Editing a minibinder against a STAS/SEC14 domain protein

The target was a STAS/SEC14 domain-containing protein from Paenibacillus.

Target sequence: MLYYESPEALVSWNQEIKTVVIEWKGFATRDEYQIPLNKSLELLIANKATKSIANTLKFSAISPADQQWFSEVWFPKAEEAGLKYMALITPEKAVARSILKRLDSELVGSYVTENFDSLEEAVRWLAQTK

Starting binder: SDLARRVRRRFFRELRDLAREYRRVKRREQRARRRGSDPDEIEALEAQLRPLRTELRRYLFALFSGSIVVPDDELAALRAEQ

This is the structural model for those sequences.
């Protein structure tokens, strides 16, 4: 169910698995990056959602300032809203899994994350979680 | 593009190297604690871990947002190619 769309991003709600979905269409900076993520946060809060998908199969890069905003503003608010499970769709799934698997919870927090190279697999994984 | 491949490859190489170094020092710190080593030795290892943890988190949160982080000049160059 489409919630927000821009040239840079699509934000939707998947009712079947109670999941917020964001898809990046290309590069985004400042408002182009922050507004779609704030829309995703609205969905997390309104639905009391614990699950999200970030789809980045298209190449995406952000500035250091936007990374700092994500980590210091968006992420704490998502955590307070109850976000617990994060599915990341990325062409570097094997590399991301290898790195994350070897890191302790102090670095990644209490989130449960998993990497996929398709939306179908990400949806199936989230359907199995509580 | 060649630039996009280079910056992506660089980002993951840097992240992997940071993760390896963090784990190497973390394991030394854990072993020192299990042995009951001198508190000064444990603090020296913690002092090595703090900057590694900060830098590693910077890379990890980029991945959690679904992106890689690049300097502003490279980001502008990538956008110009698009």
């Amino acid at each position: 169910m489409l919630y927000y769309e821009s040239p840079e991003a699509l934000v939707s709600w998947n009712q079947e698995i109670k999941t917020v979905v964001i898809e990046w269409k290309g590069f985004a900076t400042r408002d182009e990056y922050q507004i779609p993520l704030n829309k995703s946060l609205e969905l997390l809060i309104a639905n009391k959602a614990t699950k999200s998908i970030a789809n980045t199969l298209k190449f995406s890069a952000i500035s250091p300032a936007d990374q700092q905003w994500f980590s210091e503003v968006w992420f704490p608010k998502a955590e307070e809203a109850g976000l617990k499970y994060m599915a990341l769709i990325t062409p570097e799934k094997a590399v991301a899994r290898s790195i994350l698997k070897r890191l302790d919870s102090e670095l990644v927090g209490s989130y449960v994350t998993e990497n996929f190279d398709s939306l179908e697999e990400a949806v199936r994984w989230l359907a199995q979680t509580k | 593009s060649d630039l996009a491949r280079r910056v992506r490859r660089r980002f993951f190489r840097e992240l992997r190297d940071l993760a390896r170094e963090y784990r190497r020092v973390k394991r030394r710190e854990q072993r020192a604690r299990r042995r009951g080593s001198d508190p000064d030795e444990i603090e020296a290892l913690e002092a090595q871990l703090r900057p590694l943890r900060t830098e590693l988190r910077r890379y990890l949160f980029a991945l959690f947002s679904g992106s890689i982080v690049v300097p502003d000049d490279e980001l502008a160059a990538l956008r110009a190619e698009q």

All structures and effects on binding here are a prediction model's plausible guesses, not measurements.

The first step edited the binder with Phe64Gln + Ser67Ala. Phe64, in helix 2, touched target Phe70, Phe75 and Thr113, while Ser67, in the following loop, hydrogen-bonded to target Ser60. The pair was predicted to strengthen binding, and this design became the incumbent, the base for further edits. Gln64 still touched target Phe75 and hydrogen-bonded to Thr113 and the Val108 backbone. Those bonds may have outweighed the one Ala67 gave up.

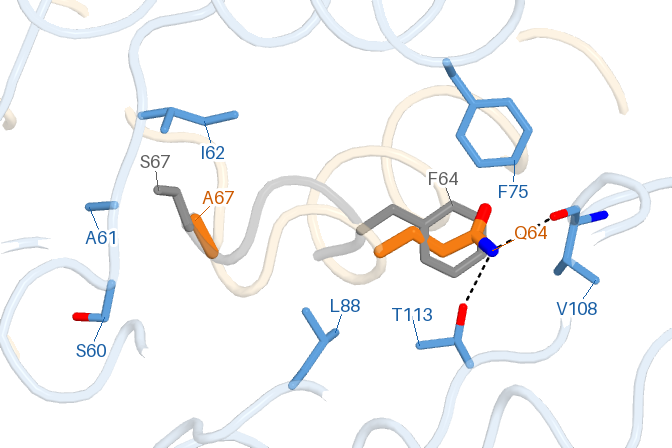
Phe64Gln + Ser67Ala near target Ser60, Phe75, Val108 and Thr113, with old side chains gray, new ones orange and target residues blue. In every panel, a dashed line is a polar contact in that particular model; only those that persist from model to model count as bonds in the text.

Ile68Phe + Asp72Glu came next. Loop residue Ile68 touched target Ala61 and shared backbone hydrogen bonds with Ser60 and Ile62; Asp72, in helix 3, grazed target Ser63 and Pro64. The prediction classed the pair as strongly affinity-reducing. Phe68 kept the backbone bonds but traded target Ala61 for Phe59, while Glu72 stayed peripheral. The ring may have fitted this loop poorly.

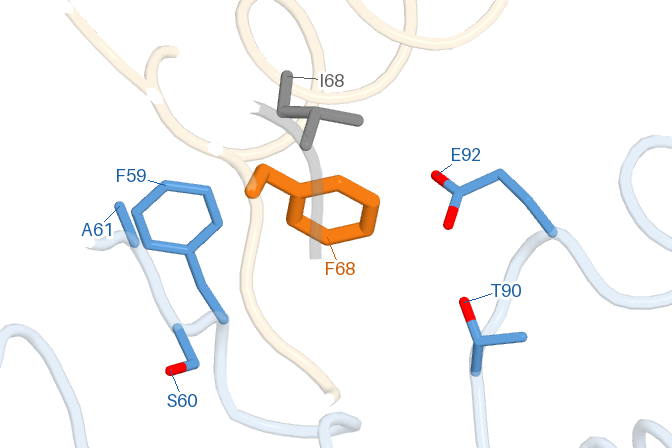
Ile68Phe beside target Phe59, Ser60 and Ala61.

Arg57Met + Leu75Trp replaced a helix 2 arginine bonded to the backbone of target Glu106 and Leu107, and a helix 3 leucine nestled among target Thr29, Ala61, Ile62 and Ser63. According to the prediction, the binder became far worse at holding the target. Met57 lost those hydrogen bonds, and Trp75 reached target Phe27 and Ala28. Either the missing bonds or the added bulk could have been responsible.

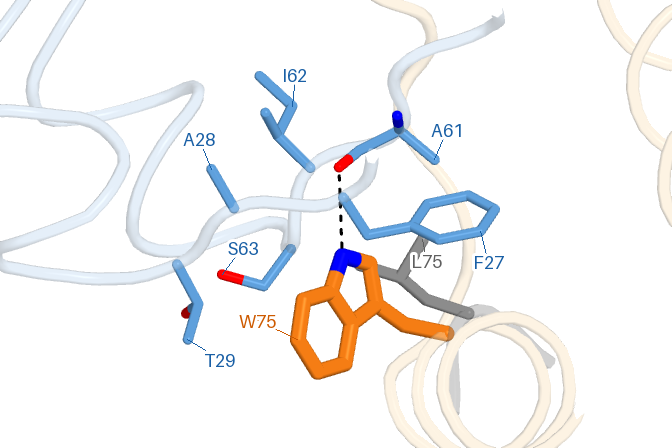
Leu75Trp among target Phe27, Ala28, Thr29 and Ala61.

Tyr22Ala shortened a helix 1 residue that hydrogen-bonded to target Asp104 and leaned on Leu107. Binding was expected to weaken. Ala22 still reached target Leu107 but lost the bond, suggesting that the tyrosine's hydroxyl, and perhaps its broad ring, had been useful.

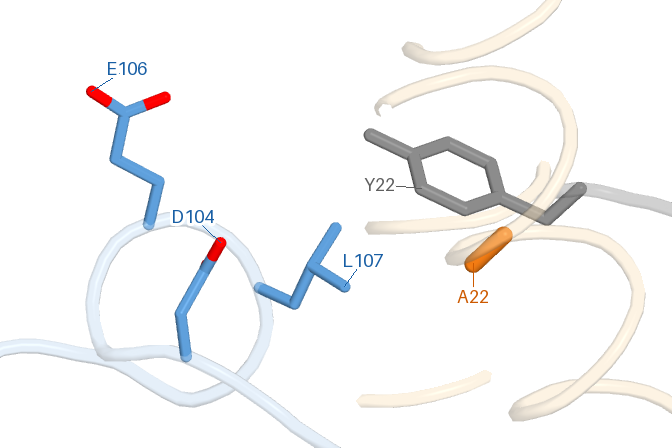
Tyr22Ala near target Asp104 and Leu107.

Phe61Leu + Ile68Leu changed a helix 2 ring lying against target Ser71 and Phe75, along with the isoleucine touching target Ala61. The computed result was a large loss of affinity. Leu61 kept its neighbors and added target Phe70, whereas Leu68 retained only its backbone bonds. Both replacements of Ile68 had thus lost target Ala61, hinting that isoleucine's branching suited this spot.

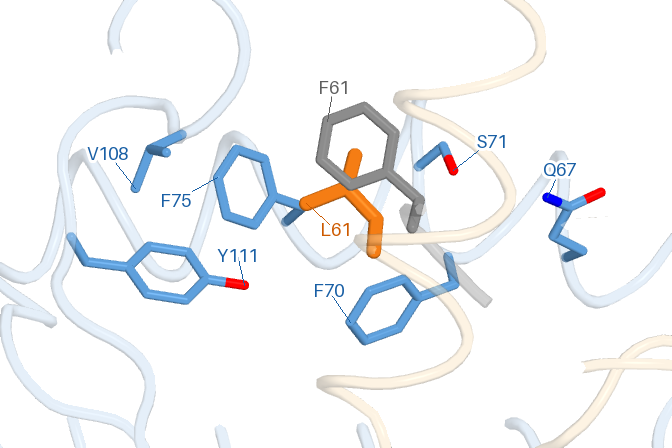
Phe61Leu against target Phe70, Ser71 and Phe75.

Asp72Ser + Leu75Ser altered the aspartate skimming target Ser63 and Pro64 and the leucine between target Thr29 and Ala61. The modelled hold on the target became much poorer. Ser72 had no stable partner, and Ser75 touched only target Phe27. A small polar side chain probably could not fill the leucine's space.

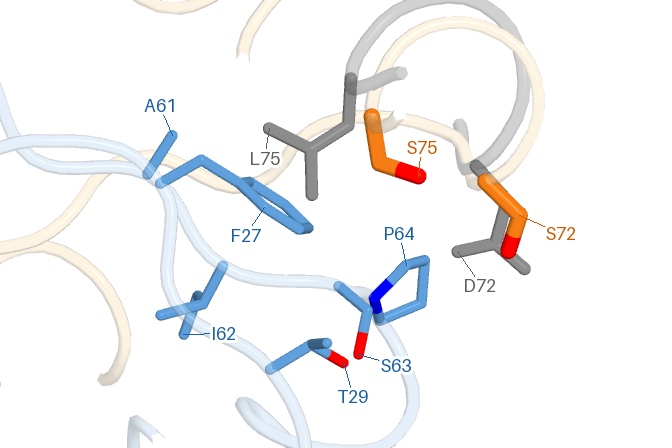
Asp72Ser + Leu75Ser near target Phe27, Thr29, Ser63 and Pro64.

Arg53Leu + Leu78Val involved a helix 2 contact with target Leu107 and a helix 3 contact with target Phe27. Predicted binding weakened sharply. Both contacts survived, and Val78 added target Phe59, so the edited residues' contacts did not explain the loss.

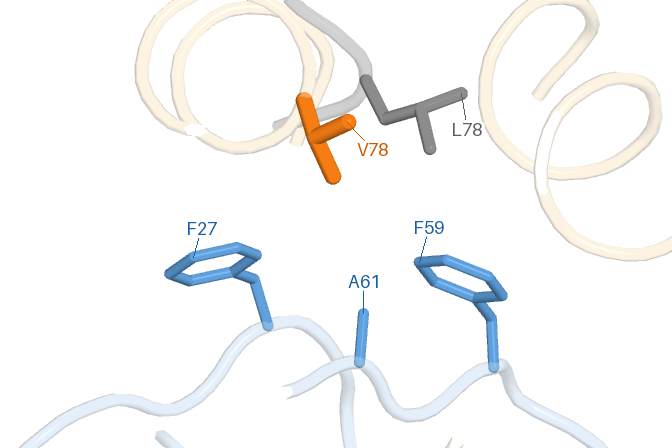
Leu78Val beside target Phe27 and Phe59.

Leu60Val + Arg79Lys followed. Leu60, in helix 2, touched target Leu103 and Leu107; Arg79, in helix 3, engaged target Phe27 and Thr29 and formed a salt bridge with Glu32. The pair was predicted to be roughly affinity-neutral, and the incumbent stayed. Val60 shifted to target Leu100 and Val108, and Lys79 kept the salt bridge, so similar chemistry apparently did similar work.

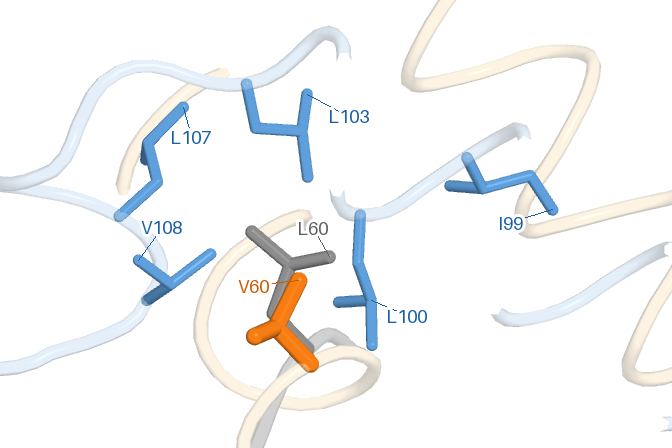
Leu60Val among target Leu100, Leu103, Leu107 and Val108.

Arg8Tyr replaced a helix 1 residue salt-bridged to target Glu92. By the prediction, the binder held the target less well. Tyr8 met target Phe59 and hydrogen-bonded to the Ser60 backbone, which seemingly did not repay the lost charge pairing.

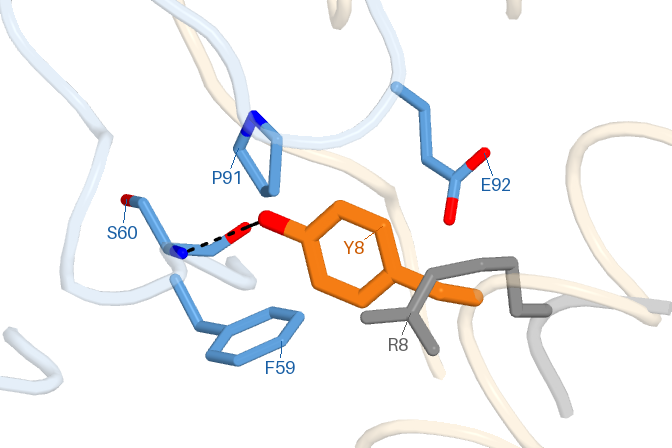
Arg8Tyr near target Phe59, Ser60 and Glu92.

Gln64Pro changed the glutamine bonded to target Val108 and Thr113. Binding was expected to be much weaker. Pro64 touched target Phe70, Met86 and Tyr111 but made neither hydrogen bond. Losing the polar side chain probably hurt, and proline may also have strained the backbone just before the binding loop.

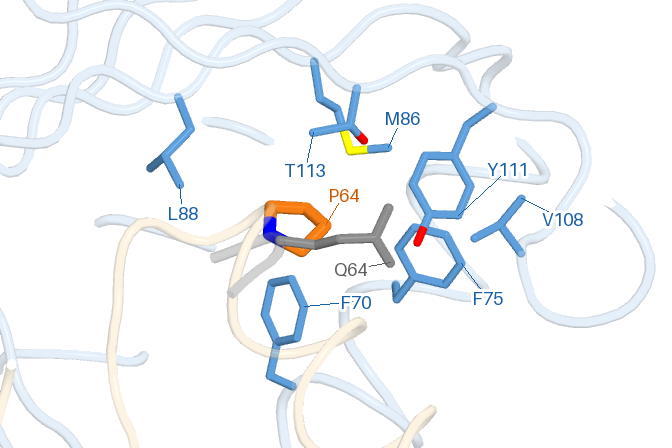
Gln64Pro among target Phe70, Met86, Val108, Tyr111 and Thr113.

In Lys26Arg + Val69Leu, the helix 1 lysine had only brushed target Asp104 and Glu106, while the loop valine touched target Ile62, Pro64 and Gln67. The prediction classed the pair as affinity-enhancing, and both edits joined the incumbent. Arg26 formed a salt bridge with target Asp104, and Leu69 retained target Pro64 and Gln67. Arginine's longer reach was a plausible cause, though neither edit was tried alone.

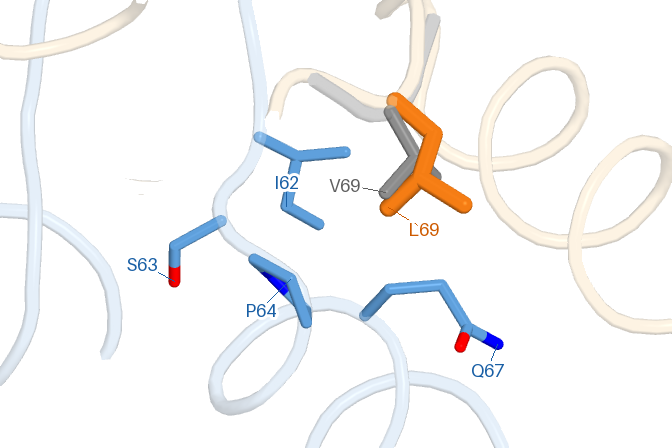
Val69Leu beside target Ile62, Pro64 and Gln67.

Leu78Arg replaced a leucine that now rested on target Phe27 and Phe59. According to the prediction, the binder's hold became far worse. The complex could not be modelled reliably, leaving the new contacts unknown. A charged side chain may have been unwelcome on this hydrophobic patch.

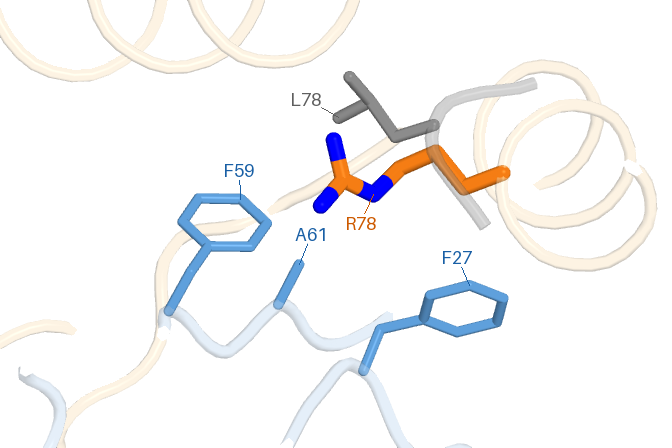
Leu78Arg with target Phe27, Phe59 and Ala61.

Leu60Met + Pro71Val changed the leucine against target Leu103, Leu107 and Val108, and a loop proline grazing target Pro64. The pair was predicted to weaken binding greatly. Met60 touched target Leu100 and Leu103, while Val71 found no lasting contact. Neighboring binder Val70 lost target Ala61, so the proline may have been shaping the loop, although the methionine could also have contributed.

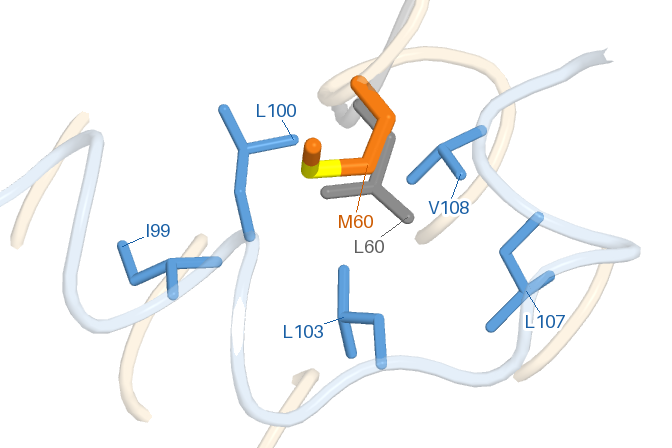
Leu60Met among target Leu100, Leu103, Leu107 and Val108.

Phe12Leu + Ala67Met altered a helix 1 ring on target Glu92 and Val95, and the loop alanine against target Ser60, Ala61 and Ile62. Computed affinity fell steeply. Leu12 kept the same partners, while Met67 also reached target Trp24 and Tyr33. The methionine perhaps crowded a tight site, or the smaller Leu12 covered its patch less well.

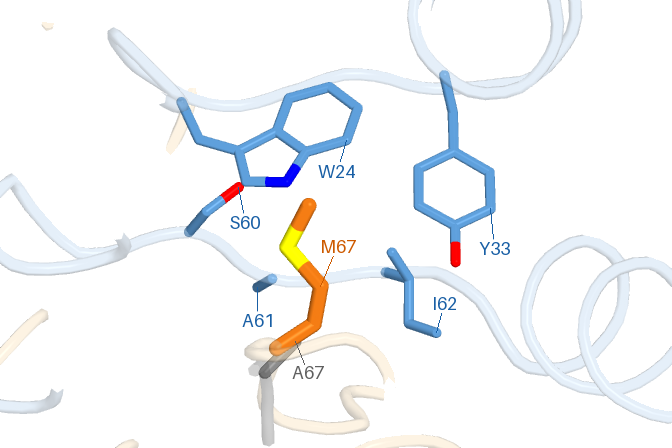
Ala67Met near target Trp24, Tyr33, Ser60 and Ile62.

Phe61Gly + Arg79Lys removed the ring touching target Phe70, Ser71 and Phe75 and again swapped the arginine paired with target Glu32. The modelled hold was about the same, so the incumbent remained. Gly61 made little contact, and Lys79 preserved the salt bridge. The ring apparently mattered less than its aromatic surroundings suggested.

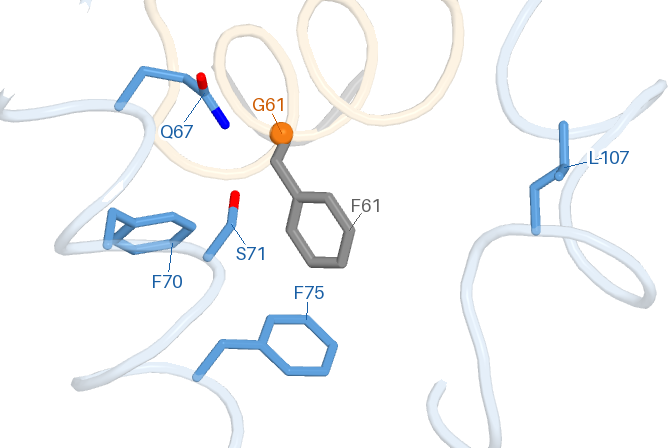
Phe61Gly beside target Phe70, Ser71 and Phe75.

Asp72Gly + Leu75Tyr changed the aspartate near target Pro64 and the leucine now touching target Phe27, Thr29, Ala61 and Ser63. Binding was expected to weaken severely. Gly72 had no steady partner, and Tyr75 bonded to the backbone of target Ala28 but lost Phe27. Tyrosine may have fitted less well than leucine, and glycine may have loosened helix 3.

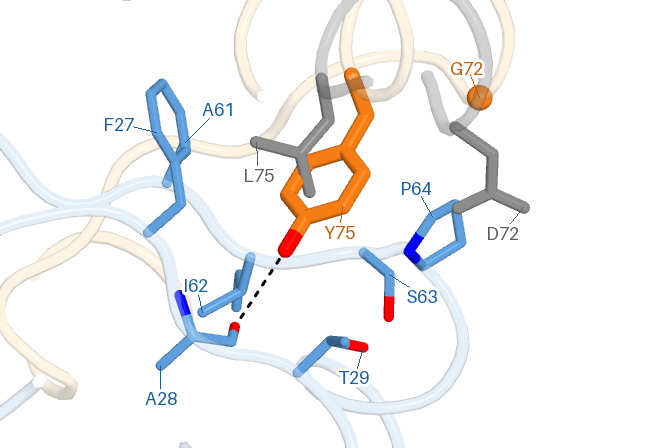
Asp72Gly + Leu75Tyr near target Phe27, Ala28, Thr29 and Ser63.

Arg58Pro replaced a helix 2 arginine lying against target Gln67. The prediction classed it as affinity-enhancing, and it entered the incumbent. Pro58 scarcely reached that glutamine, but binder Leu63, Ile68 and Leu69 gained contacts with target Ala96, Ala61 and Ile62, respectively. Proline usually disturbs helices, yet here a small backbone adjustment may have seated nearby residues better.

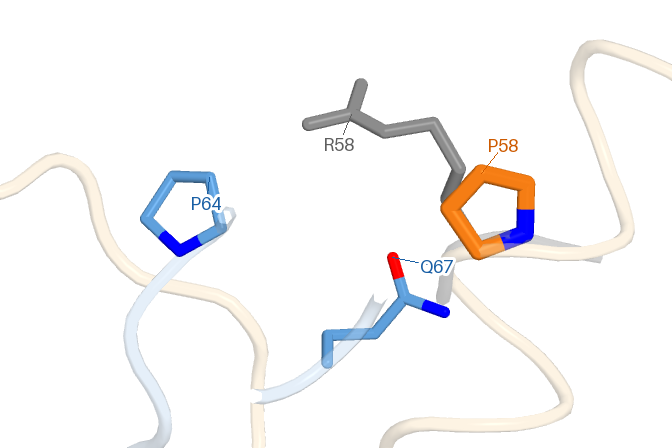
Arg58Pro near target Pro64 and Gln67.

The best design overall carried Lys26Arg + Arg58Pro + Phe64Gln + Ser67Ala + Val69Leu. It was predicted to bind far better than the starting binder, with a confidently modelled interface.

Final binder: SDLARRVRRRFFRELRDLAREYRRVRRREQRARRRGSDPDEIEALEAQLRPLRTELRPYLFALQSGAILVPDDELAALRAEQ

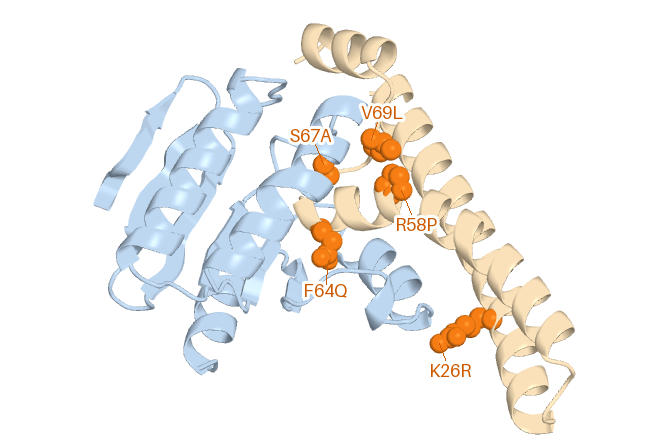
The final complex, with the target pale blue, the binder pale orange and side chains that differ from the start as orange spheres.

Against this target, the predictions favored a binder loop whose Ile68 and Val70 paired backbone to backbone with the target's Ser60 to Ile62 stretch, with a small residue at binder position 67 and an aliphatic one at 69. In helix 3, they favored leucines at 75 and 78 against target Phe27, and a positive charge at 79 facing target Glu32. Hydrophobic binder residues 12, 15, 19 and 60 covered the target surface from Val95 to Val108.

The favored polar contacts were binder Arg8 with target Glu92, binder Tyr22 and Arg26 with target Asp104, and binder Gln64 with target Thr113. Proline was preferred to arginine at binder position 58, while the ring at 61 appeared dispensable.

The binder edits most clearly disfavored were Gln64Pro and Leu78Arg, followed by Arg8Tyr and Tyr22Ala. Replacing Ile68, Pro71 or Leu75, or enlarging Ala67, also looked risky in the predictions, though that evidence came only from paired edits.